User: The target is Cmr5, a protein associated with type III-B CRISPR systems, from the Terrabacteria group.

Its sequence is: MKKALELVSSLEGENEEVKNIYGGLCHNFPILVRQSGLCQALAFSADKAKAKERPSKEEKARSKAHQLLLKHVGEILGVKNPLEAVQQTDAIGYMHQTRRVLSTWVYFKRFAASVLGVHTGGRDEG

The starting design, a 63-residue minibinder, is: SREELRAELREQKEAIVNAARNYPDPKVRERHRKAMGKAIEAFASILEDDELLDRFVAEFLAS

Folding the sequences together gives this model.
């Protein structure tokens, strides 16, 4: 809980587009984890976080929002690169990682709404 | 708790399999299958063998 508030509060200085996209991602991420698994959900965000050759303003904001999501999942798991960590763990570790992410992410959703003032019920899957 | 963990393990395996079979982009399906194929096999083995499940539950709760 305390760490989630710290991490979400660190976005207060970001522009509104980044905050709004991040809020939508907070809503959709746990859905994707349950539907496709933690590894695929992280891989999706890793692909979206990559720099494009000539990104629009919106594409830059979306990339930043995904970078922040990956950073926050890394903080939850105590690792620098959460995608690499989940790909290299065994069955016990993967189940622990998934449980920890889903249970903790409830607080990220809550604080995105209350601290950033953004809608977390959006359908922003990208 | 044993049966709750078994159900959770089954749900996680099914989610991984769903991504490997049904994700729209075939390059993403292939990448996911390569990355998660061993995890799918491990989960399936644990779900099919009571001794492996008991060991998994014991190790999971101890960790």
């Amino acid at each position: 809980m305390k760490k989630a508030l710290e991490l979400v509060s660190s976005l207060e200085g970001e522009n509104e587009e980044v905050k709004n996209i991040y809020g939508g991602l907070c809503h959709n991420f746990p859905i994707l984890v349950r539907q496709s698994g933690l590894c695929q959900a992280l891989a999706f965000s890793a692909d979206k976080a990559k720099a494009k050759e000539r990104p629009s303003k919106e594409e830059k904001a979306r990339s930043k929002a995904h970078q922040l999501l990956l950073k926050h999942v890394g903080e939850i798991l105590g690792v620098k690169n959460p995608l690499e960590a989940v790909q290299q763990t065994d069955a016990i570790g993967y189940m622990h990682q998934t449980r920890r992410v889903l249970s903790t992410w409830v607080y990220f959703k809550r604080f995105a709404a209350s601290v950033l003032g953004v809608h977390t019920g959006g359908r922003d899957e990208g | 708790s044993r049966e709750e963990l078994r159900a959770e393990l089954r749900e996680q395996k099914e989610a991984i399999v769903n991504a490997a079979r049904n994700y729209p982009d075939p390059k993403v399906r292939e990448r996911h299958r390569k990355a998660m194929g061993k995890a799918i096999e491990a989960f399936a083995s644990i779900l099919e063998d009571d001794e492996l499940l008991d060991r998994f539950v014991a190790e999971f709760l101890a960790s």

Where does the binder sit?

Advisor: Its three helices meet a mostly helical site formed by two stretches of the target, from Val33 to Asp47 and from Val86 to Arg99. All structures and outcomes here are model predictions, not experimental results. Each variant is built on and compared with the best design so far, and its edits carry forward only if it comes out ahead.

User: What do Leu9Ile, Glu11Arg and Glu59Arg do to the binder?

Advisor: This variant is predicted to bind better, and all three edits are kept. Ile9 lies against the target's Met95 as leucine does, and Arg59 preserves the contact with the target's Ile92. Position 11 has no lasting partner either way. These unchanged contacts don't explain the gain.

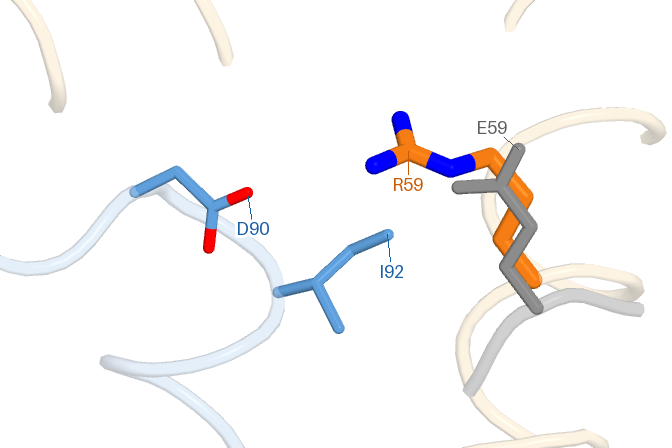
Glu59Arg near target Asp90 and Ile92, with the old side chain gray, the new one orange and the target's residues blue. Here and below, any dashes link polar atoms that lie close in one sampled model; only those that persist from model to model count as bonds in the text.

User: What about Ala19Asp with Arg31Tyr?

Advisor: The pair comes out far behind in the prediction. Beforehand, Ala19 rests on the target's Ser36 and Gln40, and Arg31 forms a salt bridge with its Asp47. Afterward, the binder has no reliable placement. Crowding a charge into alanine's space or removing the bridge could each be responsible.

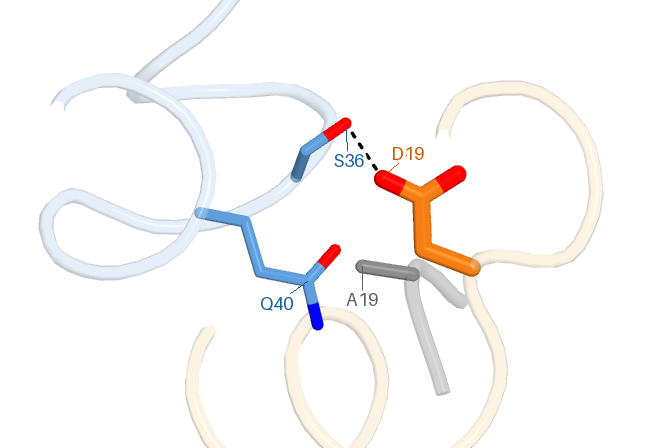
Ala19Asp beside target Ser36 and Gln40.

User: And Phe43Tyr with Ser63Ala?

Advisor: This variant is predicted to bind much worse. Phe43 normally meets target Ala91 and Tyr94, while Ser63 hydrogen-bonds to target His96. The edited binder's position is uncertain. Tyrosine's hydroxyl may be unwelcome in a nonpolar spot, but this pairing can't separate the edits.

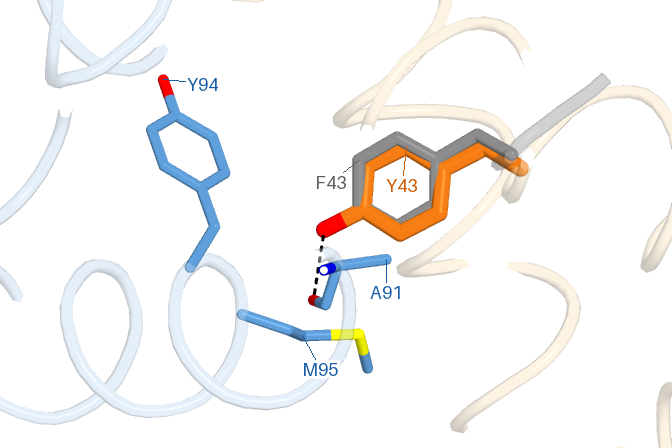
Phe43Tyr with target Ala91, Tyr94 and Met95.

User: How do Leu5Val, Tyr23Met and Phe56Val fare?

Advisor: They come out far behind in the prediction, with no dependable bound structure. Before the edits, Leu5 grazes target Met95 and Arg99, Tyr23 leans on target Gln40, and Phe56 covers target Ala91, Ile92 and Met95. Valine may be too small for that hydrophobic patch, though any of the edits could contribute.

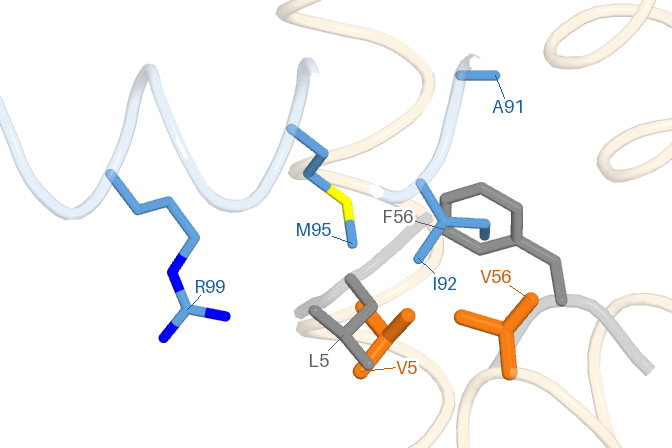
Phe56Val and Leu5Val near target Ala91, Ile92, Met95 and Arg99.

User: What happens with Gln12Tyr, His32Asn and Phe60Leu?

Advisor: Predicted binding is much worse, and the new contacts can't be trusted. Gln12 ordinarily touches target Met95 and Thr98, and His32 meets target Gln40. Phe60 lies across the target's Met95, His96 and Arg99, with a backbone hydrogen bond to His96. Losing that broad ring is one possible cause.

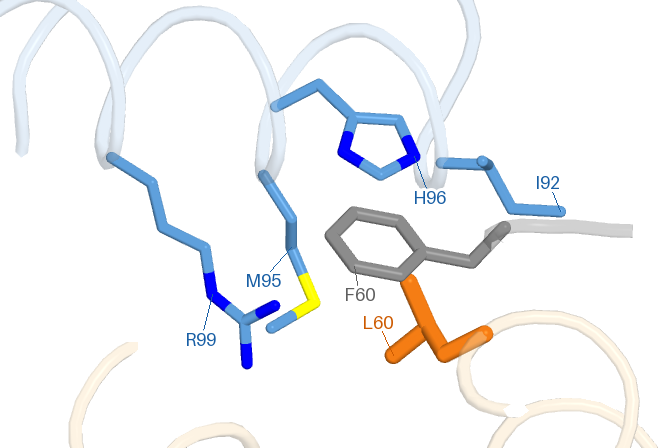
Phe60Leu with target Ile92, Met95, His96 and Arg99.

User: And Ala35Ile, Met36Ser and Arg59Lys?

Advisor: In the prediction, they come out far behind. Ile35 keeps alanine's contact with target Gln87 and adds Cys39, while Lys59 stays on target Ile92. Ser36 trades methionine's packing against target Cys39 and Tyr94 for a hydrogen bond to Gln40. The binder's Ala39 now reaches Tyr94, but its Tyr23 leaves Gln40 and its Phe60 loses the backbone bond to His96. The new contacts perhaps fail to replace methionine's nonpolar bulk.

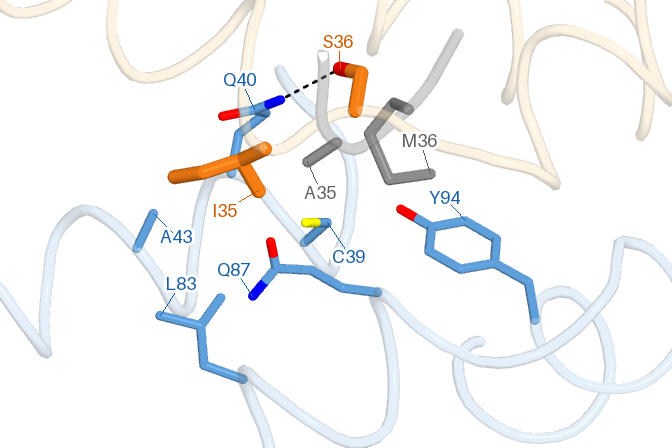
Ala35Ile and Met36Ser among target Cys39, Gln40, Gln87 and Tyr94.

User: What about Ala19Lys, Phe43Pro and Phe56His?

Advisor: The variant is predicted to bind far worse and finds no convincing position. A long, charged side chain replaces the alanine against target Ser36 and Gln40, and both phenylalanines around target Ala91 are gone. Proline also tends to break helices, so several causes are plausible.

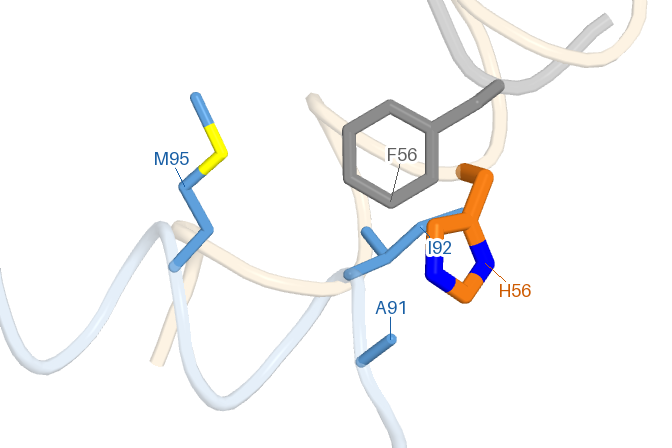
Phe56His, laid onto the earlier design's pose, with target Ala91, Ile92 and Met95.

User: What does Asp50Glu do alone?

Advisor: It comes out about level in the prediction and isn't kept. Neither side chain at this third-helix position holds a target contact, and the charge is the same, which may be why little changes.

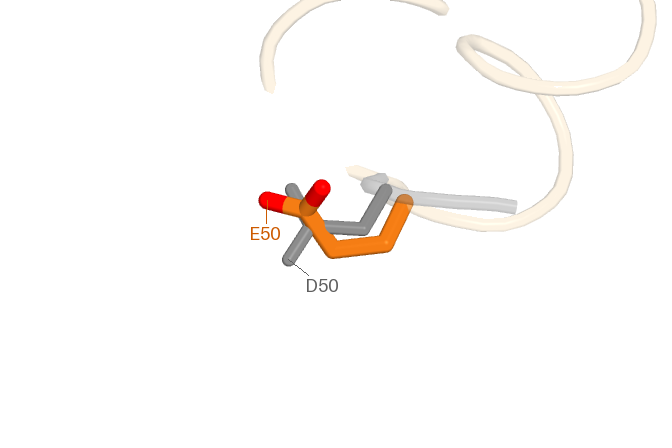
Asp50Glu, with no target residue close enough to draw.

User: And Ile16Leu together with Asp50Glu?

Advisor: This pair comes out ahead in the prediction, so both edits carry forward. Leu16 sits against target Tyr94, as isoleucine does, and Glu50 still has no steady partner. Since Asp50Glu alone is neutral, the gain probably comes from leucine, whose different branching may suit the ring or the binder's helix better.

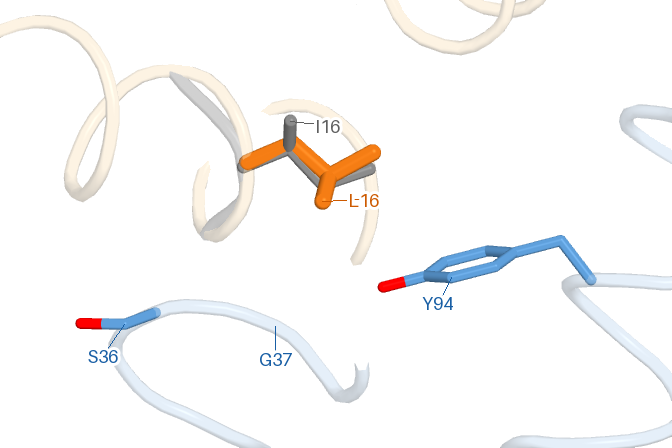
Ile16Leu beside target Ser36, Gly37 and Tyr94.

User: How does Ser63Ala fare by itself?

Advisor: It is predicted to bind worse. The binder's terminal serine hydrogen-bonds to target His96, whereas alanine, lacking a hydroxyl, only brushes it. The setback is smaller than when Phe43Tyr accompanies it, suggesting that tyrosine has its own cost, although the parent designs differ.

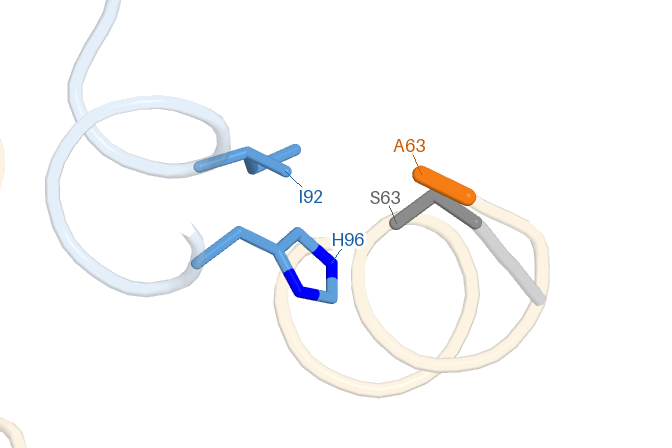
Ser63Ala near target Ile92 and His96.

User: What about Asn18Gln, Ala44Leu and Phe56Leu?

Advisor: Together they come out far behind in the prediction, leaving the binding arrangement unclear. Asn18 normally hydrogen-bonds to the backbone of target Gln35, Ala44 has no regular target contact, and Phe56 spans target Ala91, Ile92 and Met95. A longer amide might miss its bond, and leucine might cover less of the patch.

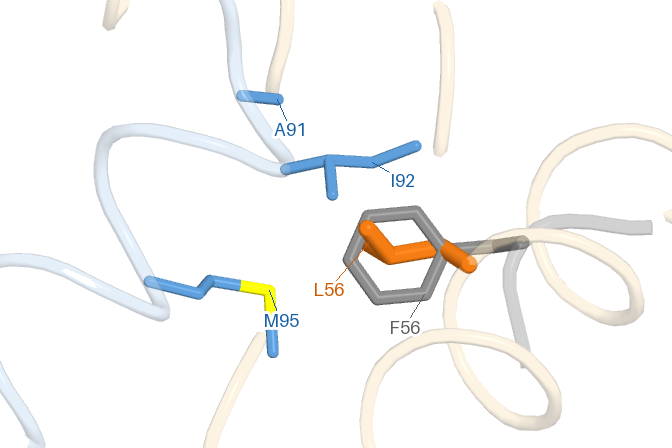
Phe56Leu with target Ala91, Ile92 and Met95.

User: And Glu41Ala with Ser45Ala?

Advisor: Predicted binding is about the same, so neither is kept. These second-helix positions make no consistent contact with the target before or after, which fits their tolerance of alanine.

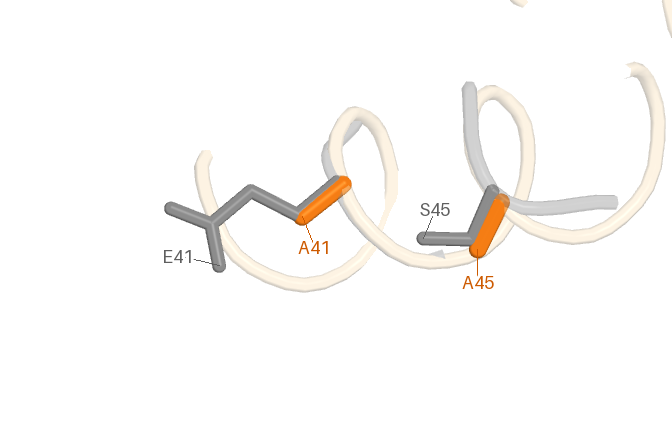
Glu41Ala and Ser45Ala, with no target residue near enough to show.

User: What does Lys13Tyr do?

Advisor: The variant is predicted to bind better and becomes the best design so far. Neither lysine nor tyrosine steadily touches the target, but the binder's Tyr23 gains a hydrogen bond to target Gln40. The effect seems indirect, perhaps through a small shift in how the first helix sits.

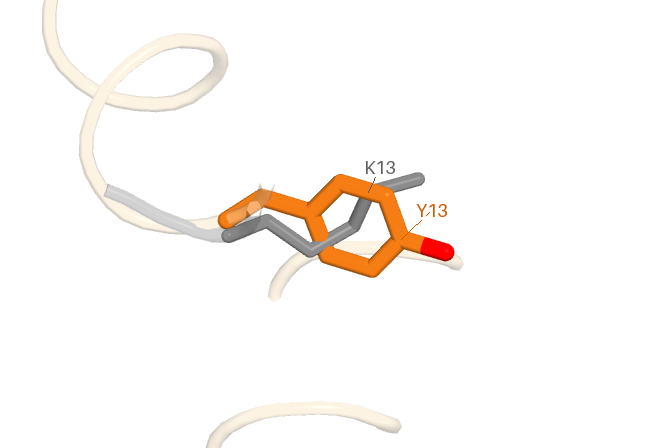
Lys13Tyr, with no target residue within drawing range.

User: How about Leu16Glu?

Advisor: It comes out far behind in the prediction. Glutamate keeps leucine's contact with target Tyr94, hydrogen-bonds to it and reaches target Gly37, while the binder's Ala35 gains a backbone bond to target Gln87. However, Asn18 loses its bond to target Gln35, and target Gln40 loses both Ala19's packing and Tyr23's hydrogen bond. Partly burying a charge probably costs more than the new bonds return.

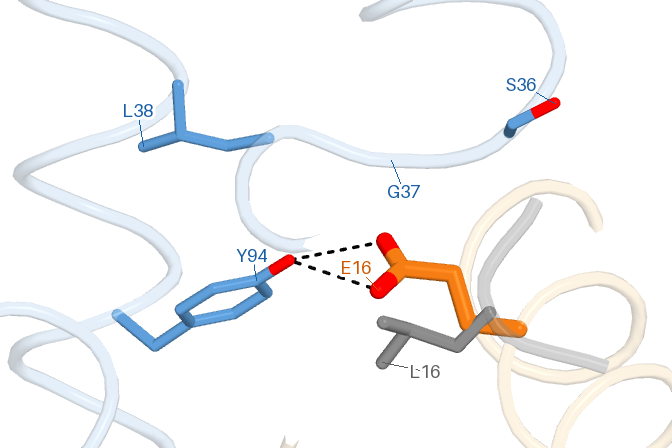
Leu16Glu among target Ser36, Gly37, Leu38 and Tyr94.

User: What happens with His32Tyr, Phe56Leu and Arg59Ala?

Advisor: This variant is predicted to bind much worse and can't be placed reliably. In the best design so far, His32 skims target Ser36 and Gln40, Phe56 covers its hydrophobic patch, and Arg59 touches target Ile92 while forming a salt bridge with Asp90. Alanine can't make that bridge. Every variant replacing Phe56 falls far behind, which suggests the ring matters, though none isolates it.

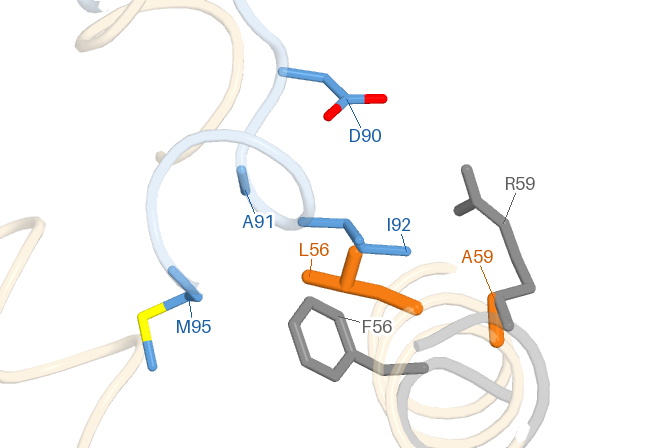
Phe56Leu and Arg59Ala near target Asp90, Ala91, Ile92 and Met95.

User: And Phe43Thr?

Advisor: The prediction puts it far behind, with no trustworthy bound arrangement. Phenylalanine presses against target Ala91 and Tyr94, and small, polar threonine probably can't fill that space. With the tyrosine and proline variants, this points to a need for a large, fully nonpolar side chain.

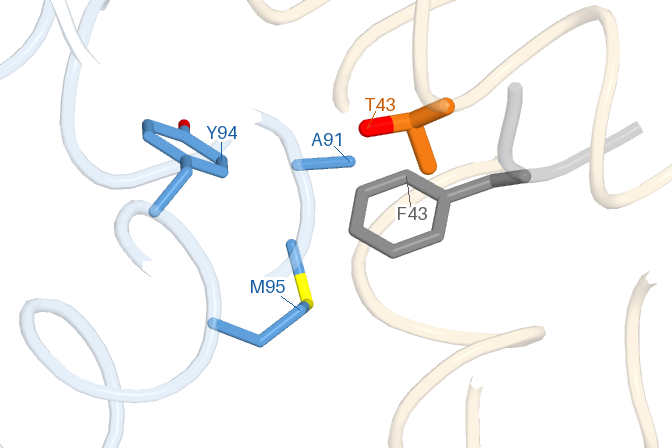
Phe43Thr beside target Ala91, Tyr94 and Met95.

User: What about Gln12His with Phe60Arg?

Advisor: The pair is predicted to bind far worse. His12 still touches target Met95 and Thr98 but lacks glutamine's hydrogen bond to Thr98. Arg60 gives up phenylalanine's contacts and brings a positive charge close to target Arg99, where repulsion is likely. The binder's Phe43 gains contact with Met95, but its Glu8 stops packing against Arg99, its Phe56 leaves Ala91, and its Tyr23 loses the bond to Gln40. Either edit could contribute.

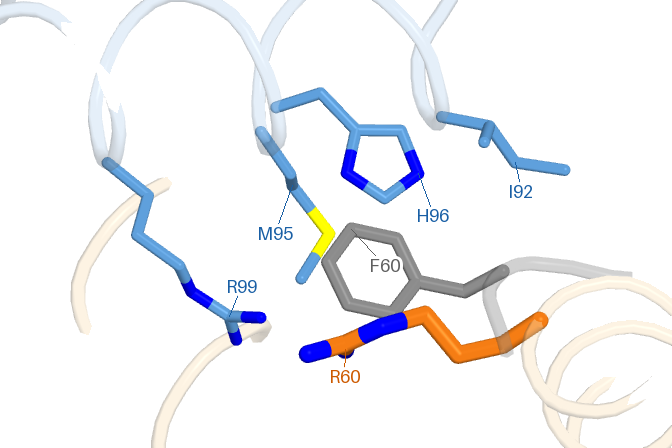
Phe60Arg with target Ile92, Met95, His96 and Arg99.

User: How does Met36Phe fare?

Advisor: It comes out far behind in the prediction. Methionine nestles against target Cys39 and Tyr94, whereas phenylalanine merely grazes target Gln87. Although Phe43 picks up target Met95, Gln12 no longer packs against target Met95 and Thr98, and Asn18 loses its bond to target Gln35. A rigid ring apparently can't fit where flexible methionine does.

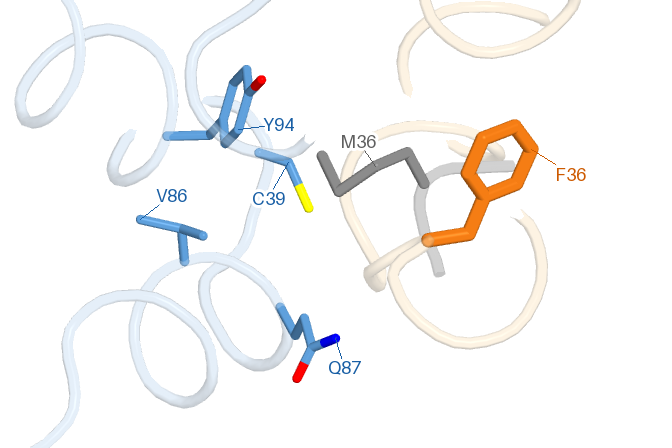
Met36Phe among target Cys39, Val86, Gln87 and Tyr94.

User: Which design is best overall?

Advisor: The one carrying Leu9Ile, Glu11Arg, Lys13Tyr, Ile16Leu, Asp50Glu and Glu59Arg, which is predicted to bind far better than the start and has a confidently modelled interface.

Its sequence is: SREELRAEIRRQYEALVNAARNYPDPKVRERHRKAMGKAIEAFASILEDEELLDRFVARFLAS

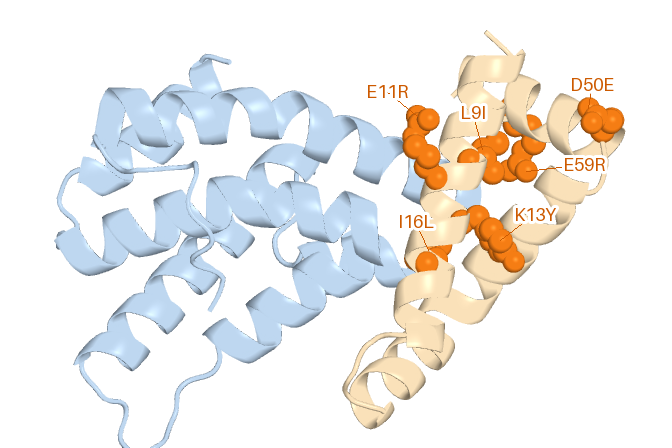
The whole final complex, with the target pale blue, the binder pale orange and side chains that differ from the start as orange spheres.

User: What does this target want from a binder?

Advisor: The predictions favor well-fitted nonpolar side chains around the target's Tyr94: leucine at binder position 16, flexible methionine at 36 and phenylalanine at 43, each supported by a single edit. They also favor binder Phe56 and Phe60 over the target surface running from Ala91 through Met95 to Arg99, though that evidence comes from combined edits.

Polar contacts surround this core. Binder Ser63 hydrogen-bonds to target His96, and replacing it alone weakens predicted binding. Less directly supported are the hydrogen bonds from binder Gln12, Asn18 and Tyr23 to target Thr98, Gln35 and Gln40, and the salt bridges from binder Glu8, Arg31 and Arg59 to target Arg99, Asp47 and Asp90, respectively. A small residue appears to suit binder position 19, and tyrosine at 13 seems to help indirectly.

In the binder, the predictions argue against a negative charge at 16, a rigid ring at 36 and a small polar residue at 43, and more tentatively against shrinking 36 or 56 or putting a positive charge at 60. An added hydrogen bond is not expected to pay off if it disturbs the surrounding fit.